# Optimizing an antibody Fv against BamE, mutation by mutation

The target is BamE, an outer membrane protein assembly factor, from Desulfosediminicola.

Target sequence: MKIYPLIGFDDIQFGYTRTQVQDILGDPSFSEIIEFPDGGSTDSWIYEDSGIELNFDSEEKFRLTRITFSSENAQFEGVCVIGKSEKELLQKFPQLFLDESADEFGKSYEYPEKEASFWFVDGKVANFTLFVPFDDSGKNIIWPK

Starting antibody, each chain numbered sequentially from 1: VH: QVQLVQSGAELKKPGSSVKVSCKASGYTVTSEIMNWVKQAPGQGLEWIGRIFASRGRIHYNQDFKDKATLTVDKSTNTAYMELSSLRSEDTAVYYCARQNENGALDWGQGTLVTVSS VL: DIQMTQSPSTLSASVGDRVTITCKASENIVIALSWYQQKPGKAPKLLIYGADNLETGVPSRFSGSGSGTDFTLTISSLQPDDFATYYCGQNNKIPLTFGQGTKVEVK

The two are predicted to dock like this:
């Protein structure tokens, strides 16, 4: 599995529709539509065997906007990051900074240049998420070509 | 080699504004985070804010959000910080500083802004 | 905001002395700490990043240690070029914050 920040992984890219993803990966192990408090929703698809979660946001016509990896074999920039402590992660990626919205339920570190975040549970990286990038105005999504 | 070259010293009157430039060479200014830092005479270092222009992300220290405006001109590879409504306490050396791949700062030479009463 | 407290504020030393400067963070910053040297009229210069990594071109007499909240910069044998002000700075969380500085001056 090859992971490409800002783009996607393998044959999957940000901006793909649910049908396009289904045609490539098949049915998810589990899916759930999750509604946001401020309106809009996301369709969350979980592929348990591969440790992948895909999010298709209603505000983007249910196109793929977030990809989360939890498999110990998933490599971020060539490094297996799942299970690393904060210290180990920061030794590999010293550009990361703590998300100011982190709370007592967990911490996340952000890598703005790569549009990635790393979520910690019990002091270890549990998963990392790729986000689709916004343009220089901060208002428009840059879909991969 | 990476270099940050800032504009020259400025002497300003209270109530005016100033725009400090930071010309980058050796890399594309929009592709990395650029920070701005204030050092008042005889004082330590105070972070003003940062800009990541290729993603439209700007973060300000709360103390400077009504004072400083950060921009980038990609065509000249130059970052700018504008200070508005200048007062005597704005007298300081102002640094641009890029965040390098090791999470630390690489600094420009500094720009002295003096606000005369 | 993360408060960074350096100790001592001023240090008098002679060439050849071992110099130790401490930096304490008000909350855990893991290893997200850098040390900078500043001489009068000059920009700060990076010495140490990630708490204990020596920046390229910095003499090996400089070293850093620590993690969490307590950090140390050590100069093993002070040289004439080392009389300067030293700052720690954290990059774990915005706003970025700096210690108040430690001036190392000739005894």
């Amino acid at each position: 599995m090859k992971i490409y920040p800002l783009i996607g992984f393998d044959d999957i890219q940000f901006g793909y529709t649910r049908t396009q993803v289904q045609d490539i990966l098949g049915d998810p192990s589990f899916s759930e539509i999750i509604e946001f408090p401020d309106g809009g929703s996301t369709d969350s698809w979980i592929y348990e065997d591969s440790g992948i979660e895909l999010n298709f946001d209603s505000e983007e016509k249910f196109r793929l906007t977030r990809i989360t990896f939890s498999s110990e074999n998933a490599q971020f920039e060539g490094v297996c990051v799942i299970g690393k402590s904060e210290k180990e992660l920061l030794q590999k990626f010293p550009q990361l900074f703590l998300d100011e919205s982190a709370d007592e339920f967990g911490k996340s570190y952000e890598y703005p240049e790569k549009e990635a975040s790393f979520w910690f549970v019990d002091g270890k990286v549990a998963n990392f998420t790729l986000f689709v990038p916004f343009d220089d105005s901060g208002k428009n999504i840059i879909w991969p070509k | 080699q990476v270099q940050l070259v800032q504009s020259g010293a400025e002497l300003k009157k209270p109530g005016s504004s100033v725009k400090v430039s930071c010309k980058a060479s050796g890399y594309t200014v929009t592709s990395e985070i650029m920070n701005w830092v204030k050092q008042a005479p005889g004082q330590g270092l105070e972070w003003i804010g940062r800009i990541f222009a290729s993603r439209g992300r700007i973060h300000y220290n709360q103390d400077f959000k009504d004072k400083a405006t950060l921009t980038v001109d990609k065509s000249t590879n130059t970052a700018y910080m504008e200070l508005s409504s200048l007062r005597s306490e704005d007298t300081a050396v102002y640094y641009c500083a890029r965040q390098n791949e090791n999470g630390a700062l690489d600094w420009g030479q500094g720009t002295l802004v003096t606000v005369s009463s | 905001d993360i408060q960074m407290t350096q100790s001592p504020s001023t240090l008098s030393a002679s060439v050849g002395d071992r110099v130790t400067i401490t930096c304490k963070a008000s909350e855990n910053i893991v290893i997200a700490l850098s040390w900078y040297q500043q001489k009068p009229g000059k920009a700060p210069k990076l010495l140490i990043y990630g708490a204990d990594n020596l920046e390229t071109g910095v003499p090996s007499r400089f070293s850093g240690s620590g993690s969490g909240t307590d950090f140390t910069l050590t100069i093993s044998s002070l040289q004439p070029d080392d009389f300067a002000t030293y700052y720690c700075g954290q990059n774990n969380k915005i706003p970025l914050t700096f210690g108040q500085g430690t001036k190392v001056e000739v005894k």

Every structure and every binding outcome below is computed from models, and none of it has been measured.

## Step 1: R57K in VH with N92Y in VL

Combining R57K in CDR-H2 of VH with N92Y in CDR-L3 of VL is predicted to impair binding, so the starting design remains the current lead. VH R57 forms a salt bridge with target E115; K57 loses it and only grazes E110. VL Y92 keeps N92's hydrogen bonds to L98 and Y109 on the target and adds packing on both. The lost charge pairing probably outweighs that extra packing, though the pair can't be separated.

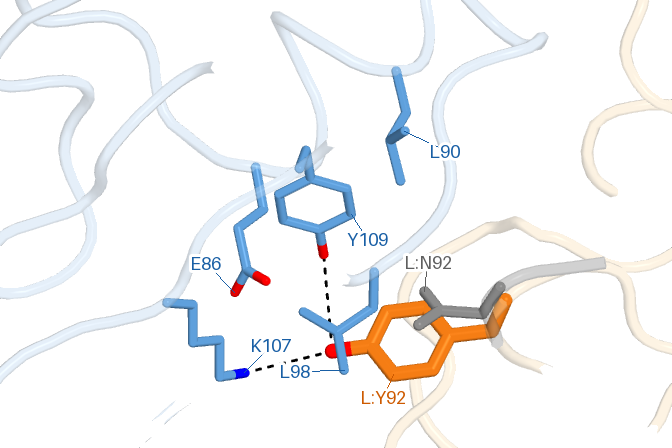
Close-up of N92Y in VL, with the old side chain in gray, the new one in orange and target residues E86, L90, L98, K107 and Y109 in blue. Here and below, any dashes link polar atoms that lie close in one sampled model; the discussion ignores those that don't recur across predictions.

## Step 2: R57Y in VH with N92Y in VL

With R57Y in VH and N92Y in VL, the design comes out behind in the prediction, and the current lead stays put. VH Y57 has no lasting target contact, so the salt bridge to E115 is gone again. This is expected, since tyrosine carries no positive charge. VL Y92 packs on target L98 and Y109 but loses the side-chain hydrogen bond to Y109. New VH contacts, T30 and K74 against D136 and Q99 with the backbone of Q95, don't make up the difference.

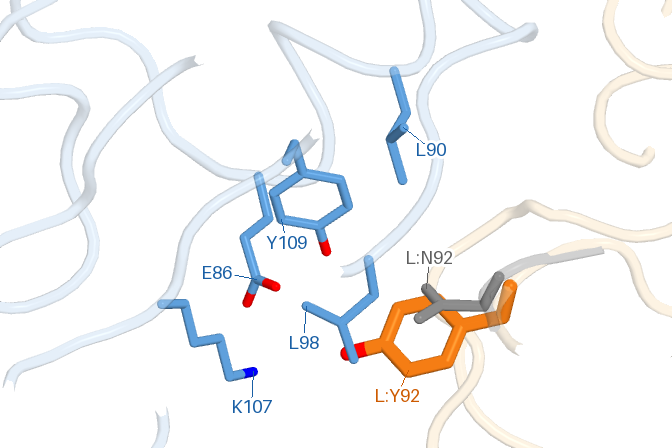
N92Y in VL, shown beside target residues E86, L90, L98, K107 and Y109.

## Step 3: E101M and G103Y in VH

Predicted affinity is far lower when E101M and G103Y are made together in CDR-H3 of VH; the current lead is unchanged. In that lead, both positions only lightly touch target P94 and Q95. The double mutant gives no reliable model of the complex, so there are no new contacts to compare. One plausible problem is size: tyrosine puts a large ring where glycine had no side chain at all.

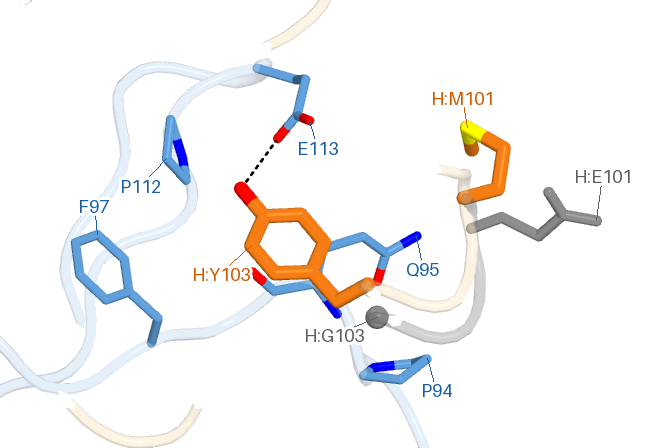
G103Y and E101M in VH, with target residues P94, Q95, F97, P112 and E113.

## Step 4: K93R in VL

K93R, a lone mutation in CDR-L3 of VL, is predicted to improve binding and becomes the current lead. K93 makes only slight contact with target L98, whereas R93 packs against it. Both side chains are positively charged, so the gain more likely reflects arginine's larger, flatter end group covering more of the leucine.

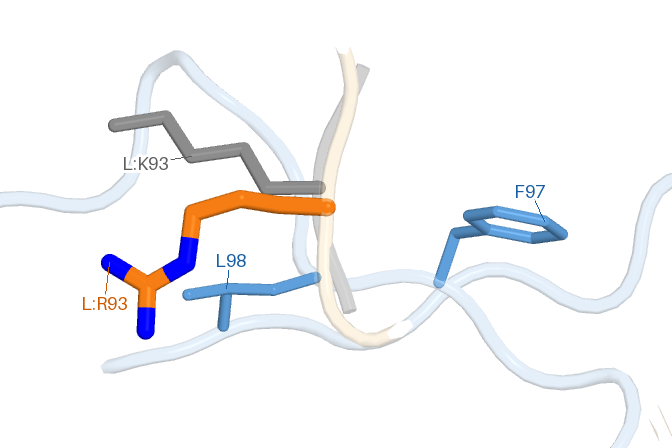
K93R in VL, with target residues F97 and L98.

## Step 5: I33F in VH with I94L in VL

I33F in CDR-H1 of VH plus I94L in CDR-L3 of VL comes out ahead in the prediction, and the pair is carried forward. VH I33 hardly contacts target E113, while F33 packs on both P112 and E113. VL L94 packs on target F97, just as I94 did. VH R55 also gains a hydrogen bond to the backbone of E113 and packing on E115, while F52 loses P112 and Q99 loses F97. The broader aromatic surface at VH 33 is a likely contributor, but I94L may matter too.

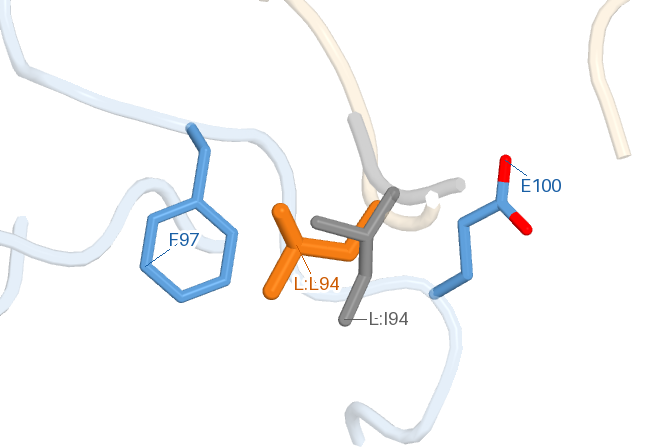
I94L in VL, with target residues F97 and E100.

## Step 6: F52S in VH with I31D in VL

Introducing F52S in CDR-H2 of VH and I31D in CDR-L1 of VL is predicted to impair binding severely, so the current lead holds. VH F52 packs on target E113, and VL I31 packs on K87, L90 and Q91. No dependable model of the variant emerges. Both mutations replace a greasy side chain with a small or charged one, which probably weakens the packing on each side.

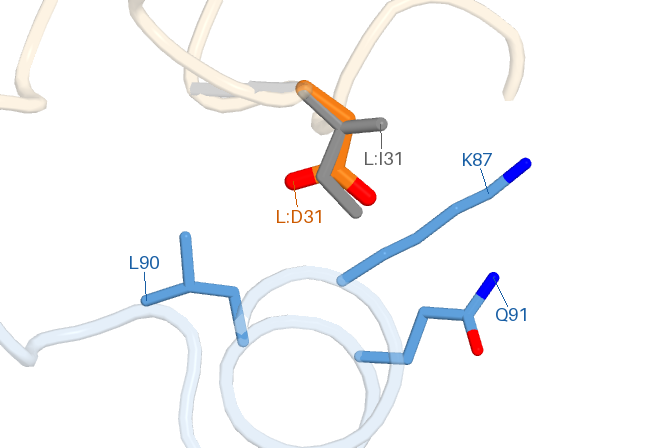
I31D in VL, laid onto the earlier design's pose, with target residues K87, L90 and Q91.

## Step 7: R57K and N100Q in VH

Predicted affinity is higher with R57K in CDR-H2 and N100Q in CDR-H3, both in VH, and this becomes the current lead. K57 keeps everything R57 had here: packing on target P112 and the salt bridge with E115. Q100 touches Q95 as lightly as N100 did. The one listed gain is a backbone-to-backbone hydrogen bond between VH G56 and target D136. In step 1 the same R57K lost its salt bridge, so what surrounds this position seems to matter.

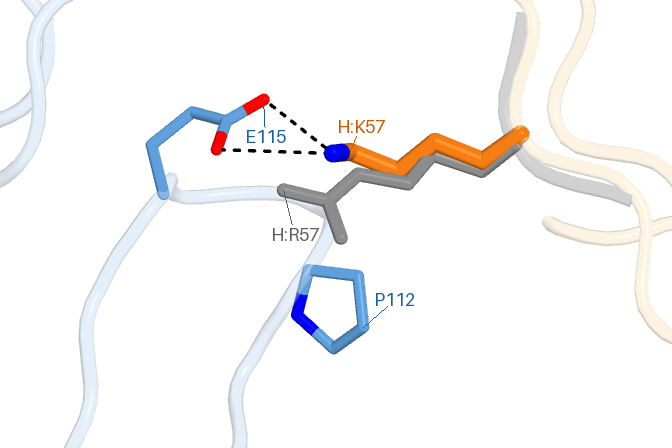
R57K in VH, with target residues P112 and E115.

## Step 8: R50S and N102E in VH

R50S in CDR-H2 and N102E in CDR-H3 of VH leave the design far behind in the prediction, and the current lead stays. R50's light touch on target F97 disappears with serine, while E102 still only brushes P94. The larger changes are elsewhere in VH: R55 loses its hydrogen bond to the backbone of P112 and its packing on F134, and G56 loses its bond with D136. R55 does gain L6. The shorter S50 may unsettle CDR-H2, but the contacts don't prove it.

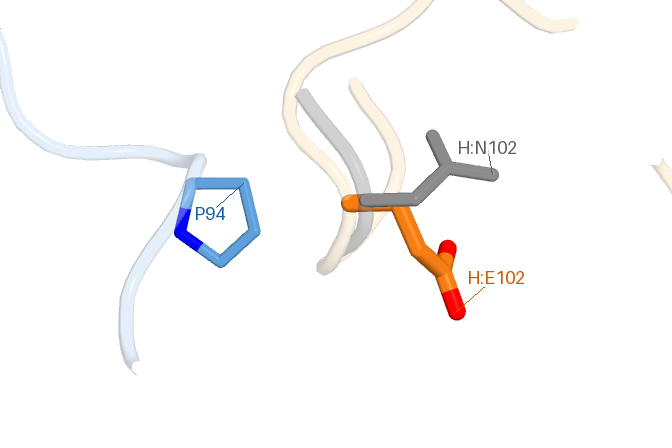
N102E in VH, with target residue P94.

## Step 9: N91R and L94V in VL

Putting N91R and L94V together in CDR-L3 of VL is predicted to impair binding by a wide margin; the current lead survives. R91 actually gains contacts, with hydrogen bonds to the backbone of target P94, Q95 and L96 plus packing on Q95. V94, however, gives up L94's packing on F97 and merely skims E100. In VH, F33 loses E113, S54 loses its backbone bond with D136 and R55 loses P133, while F52 gains P112. Valine's smaller side chain probably explains the lost F97 contact.

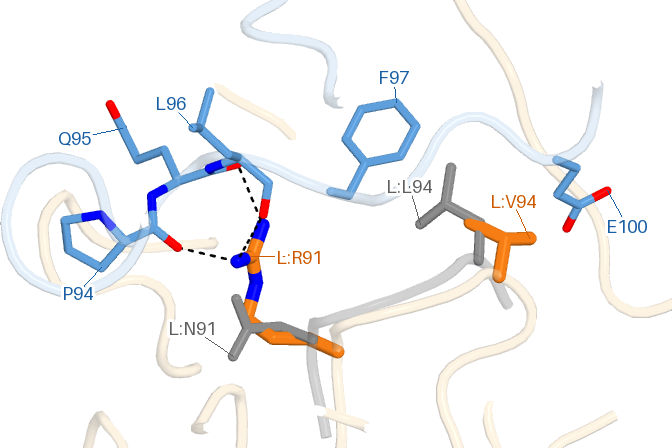
N91R and L94V in VL, with target residues P94, Q95, L96, F97 and E100.

## Step 10: R50F in VH with N92G in VL

R50F in VH and N92G in VL bring a much lower predicted affinity, so nothing is carried forward. VH F50 packs on target F97, which R50 only grazed. VL G92 keeps the backbone pairing with L98 but, lacking a side chain, cannot keep N92's hydrogen bond to Y109. That loss is a reasonable suspect, although it may not account for so large a drop.

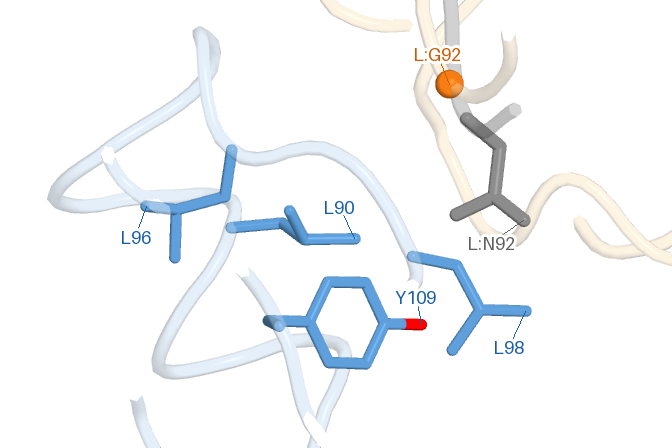
N92G in VL, with target residues L90, L96, L98 and Y109.

## Step 11: L94G in VL

On its own, L94G in CDR-L3 of VL comes out behind in the prediction, and the current lead remains. L94 packs on target F97; G94 scarcely reaches it. VL L96 picks up packing on F97 but evidently doesn't compensate. The likely reason is simple: glycine has no hydrophobic side chain to offer the phenylalanine.

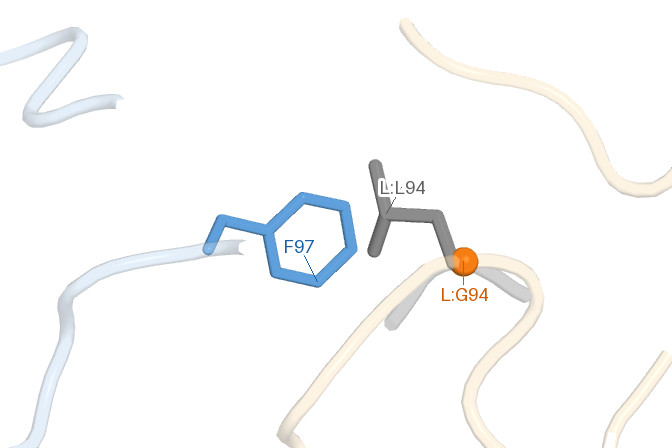
L94G in VL, with target residue F97.

## Step 12: S54Y in VH

S54Y, alone in CDR-H2 of VH, is predicted to impair binding, leaving the current lead in place. S54 pairs with target D136 backbone to backbone, and Y54 keeps only a faint touch. Nearby, VH R55 loses its hydrogen bonds to the backbone of P112 and E113 and its packing on E115, gaining only L6. Tyrosine's bulk probably disturbs this stretch of the loop.

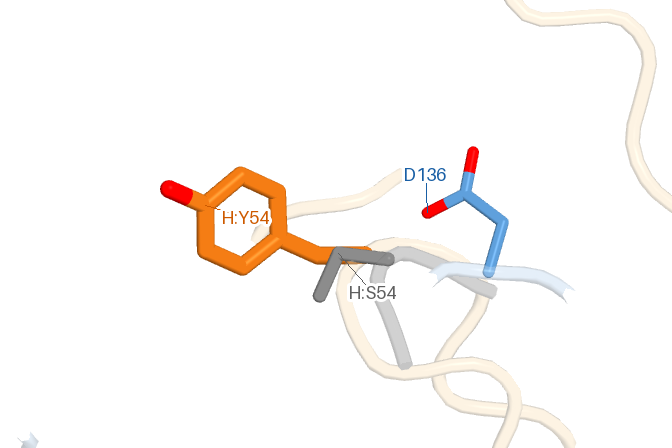
S54Y in VH, with target residue D136.

## Step 13: R55Y in VH with V30G in VL

Pairing R55Y in CDR-H2 of VH with V30G in CDR-L1 of VL puts the design far behind in the prediction; the current lead stands. VH R55 has a salt bridge with target E115, hydrogen bonds to the backbone of P112 and E113, and packing on E115, P133 and F134. VL V30 packs on E86, K87 and L90. The variant yields no trustworthy model. Tyrosine lacks the charge to pair with E115, and glycine lacks a side chain to pack, so either change could hurt.

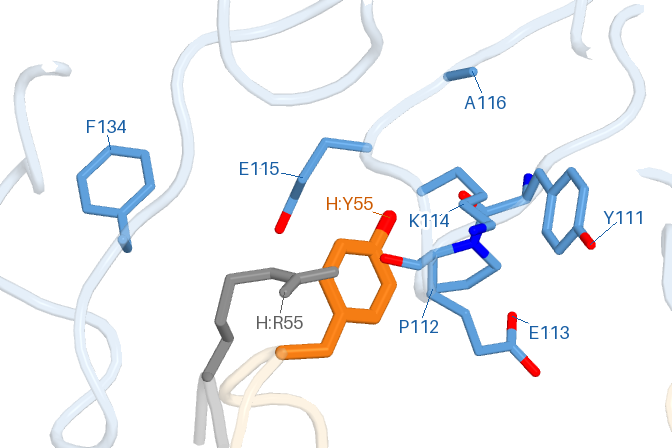
R55Y in VH, laid onto the earlier design's pose, with target residues Y111, P112, E113, K114, E115, A116 and F134.

## Step 14: F33N and G56N in VH

F33N in CDR-H1 and G56N in CDR-H2, both in VH, give a lower predicted affinity, and the current lead is kept. N33 swaps F33's packing on target P112 and E113 for a hydrogen bond to E113. N56 stays engaged with D136, through a side-chain hydrogen bond to its backbone and some packing. Q100's backbone gains a bond to Q95 and R55 gains L6, but S54 loses D136, and R55 loses F134 and the backbone of P112. The small polar N33 probably covers the proline less well.

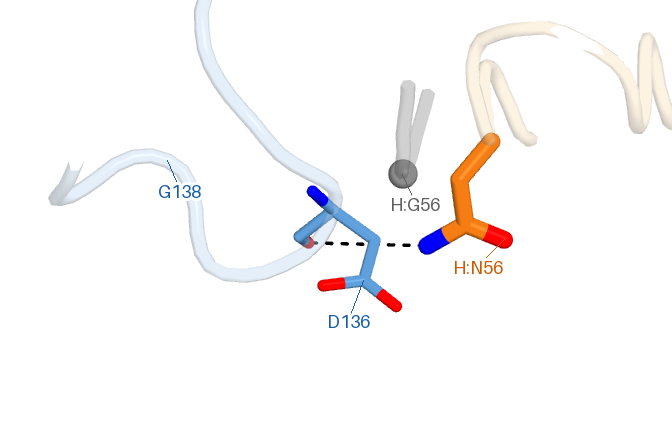
G56N in VH, with target residues D136 and G138.

## Step 15: I31W in VL

I31W, a single mutation in CDR-L1 of VL, is predicted to impair binding heavily, so the current lead doesn't change. I31 packs on target K87, L90 and Q91, but W31 holds on to K87 alone. The VH G56 bond with D136 disappears as well. Tryptophan is hydrophobic too, so size is the likelier problem.

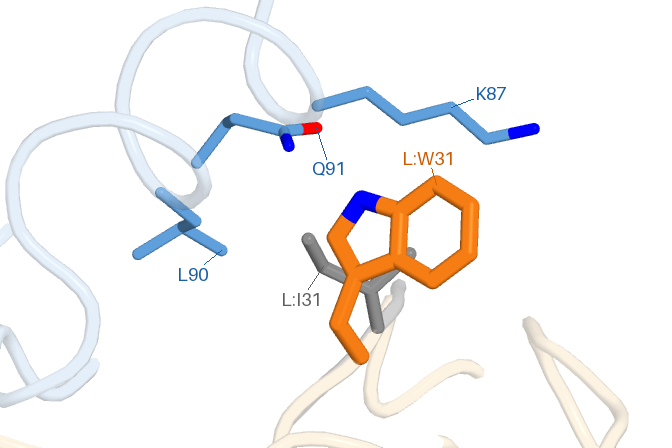
I31W in VL, with target residues K87, L90 and Q91.

## Step 16: E101M in VH with R93A in VL

E101M in VH together with R93A in VL comes out behind in the prediction, and the current lead is retained. VH M101 packs on target Q95 just as E101 does. VL A93 loses R93's packing on L98, leaving no lasting contact. Alanine is probably too short to cover that leucine, though a cost from E101M can't be excluded.

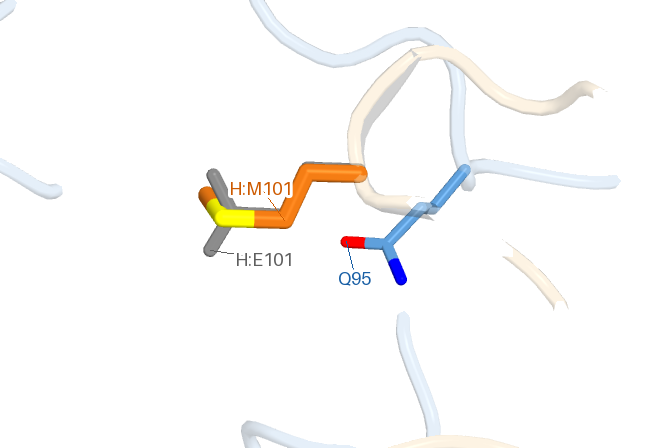
E101M in VH, with target residue Q95.

## Step 17: G103N in VH with L94I in VL

With G103N in VH and L94I in VL, predicted affinity is lower, and the current lead is again unchanged. VH N103 gains a hydrogen bond to the backbone of target P94 and packs on P94 and Q95. VL I94 loses F97 and just grazes E100, while VH F33 loses E113 and R55 loses E115 and F134 packing. Isoleucine's different shape may suit F97 less well here, yet I94 did pack on it in an earlier lead.

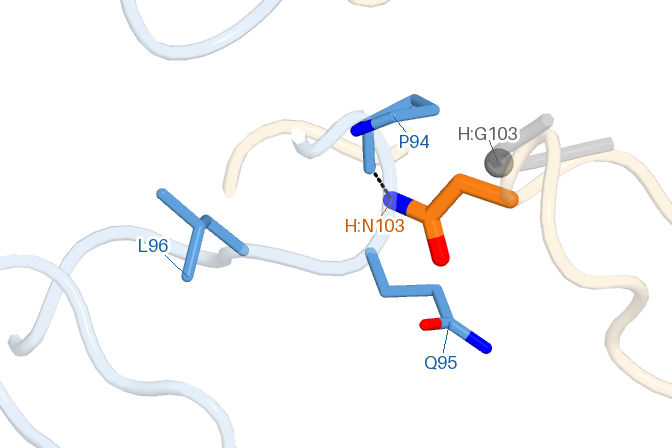
G103N in VH, with target residues P94, Q95 and L96.

## The final design

The last current lead is the overall best: I33F, R57K and N100Q in VH, with K93R and I94L in VL. Its predicted affinity is far higher than the starting design's.

Final sequence: VH: QVQLVQSGAELKKPGSSVKVSCKASGYTVTSEFMNWVKQAPGQGLEWIGRIFASRGKIHYNQDFKDKATLTVDKSTNTAYMELSSLRSEDTAVYYCARQQENGALDWGQGTLVTVSS VL: DIQMTQSPSTLSASVGDRVTITCKASENIVIALSWYQQKPGKAPKLLIYGADNLETGVPSRFSGSGSGTDFTLTISSLQPDDFATYYCGQNNRLPLTFGQGTKVEVK

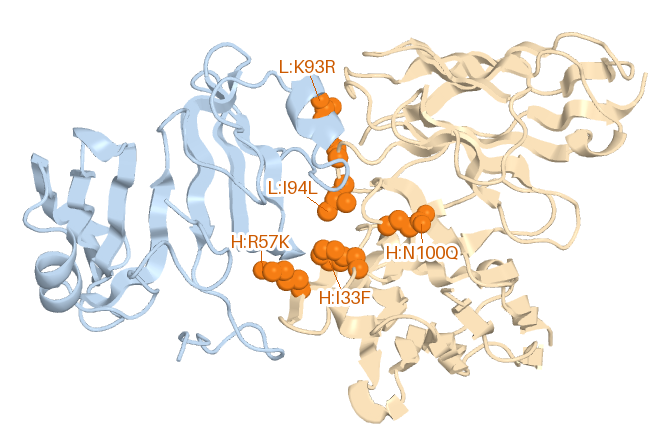
The whole final complex, with the target in pale blue, the binder in pale orange and the side chains that differ from the start as orange spheres.

## What this target wants from a binder

In VH, the predictions favor an aromatic side chain at 33 to cover target P112 and E113, and a positive charge at 55 to meet E115. Position 57 can evidently use lysine when it keeps its own E115 salt bridge. F52 looks worth keeping, though it was tested only alongside another change. Position 54 favors a small residue that leaves the backbone pairing with D136 intact; S54Y shows the cost by itself.

In VL, a medium-sized hydrophobic residue suits 31, where tryptophan alone does badly. V30 probably belongs to the same patch. Leucine is favored at 94, packing on F97: glycine fails alone, while valine and isoleucine fall behind in pairs. Arginine at 93 beats lysine in a clean comparison, covering L98. Asparagine at 92 bonds with L98 and Y109, and its replacements all fare worse, but always with a partner mutation.

Avoid removing hydrophobic cover from F97 or L90, losing the charge facing E115, or crowding CDR-H2 near D136. Be wary of changes at VH 101 and 103 too, although no single mutation isolates either. Finally, new contacts are no guarantee: N91R and G103N both add them within pairs that are still predicted to bind less well.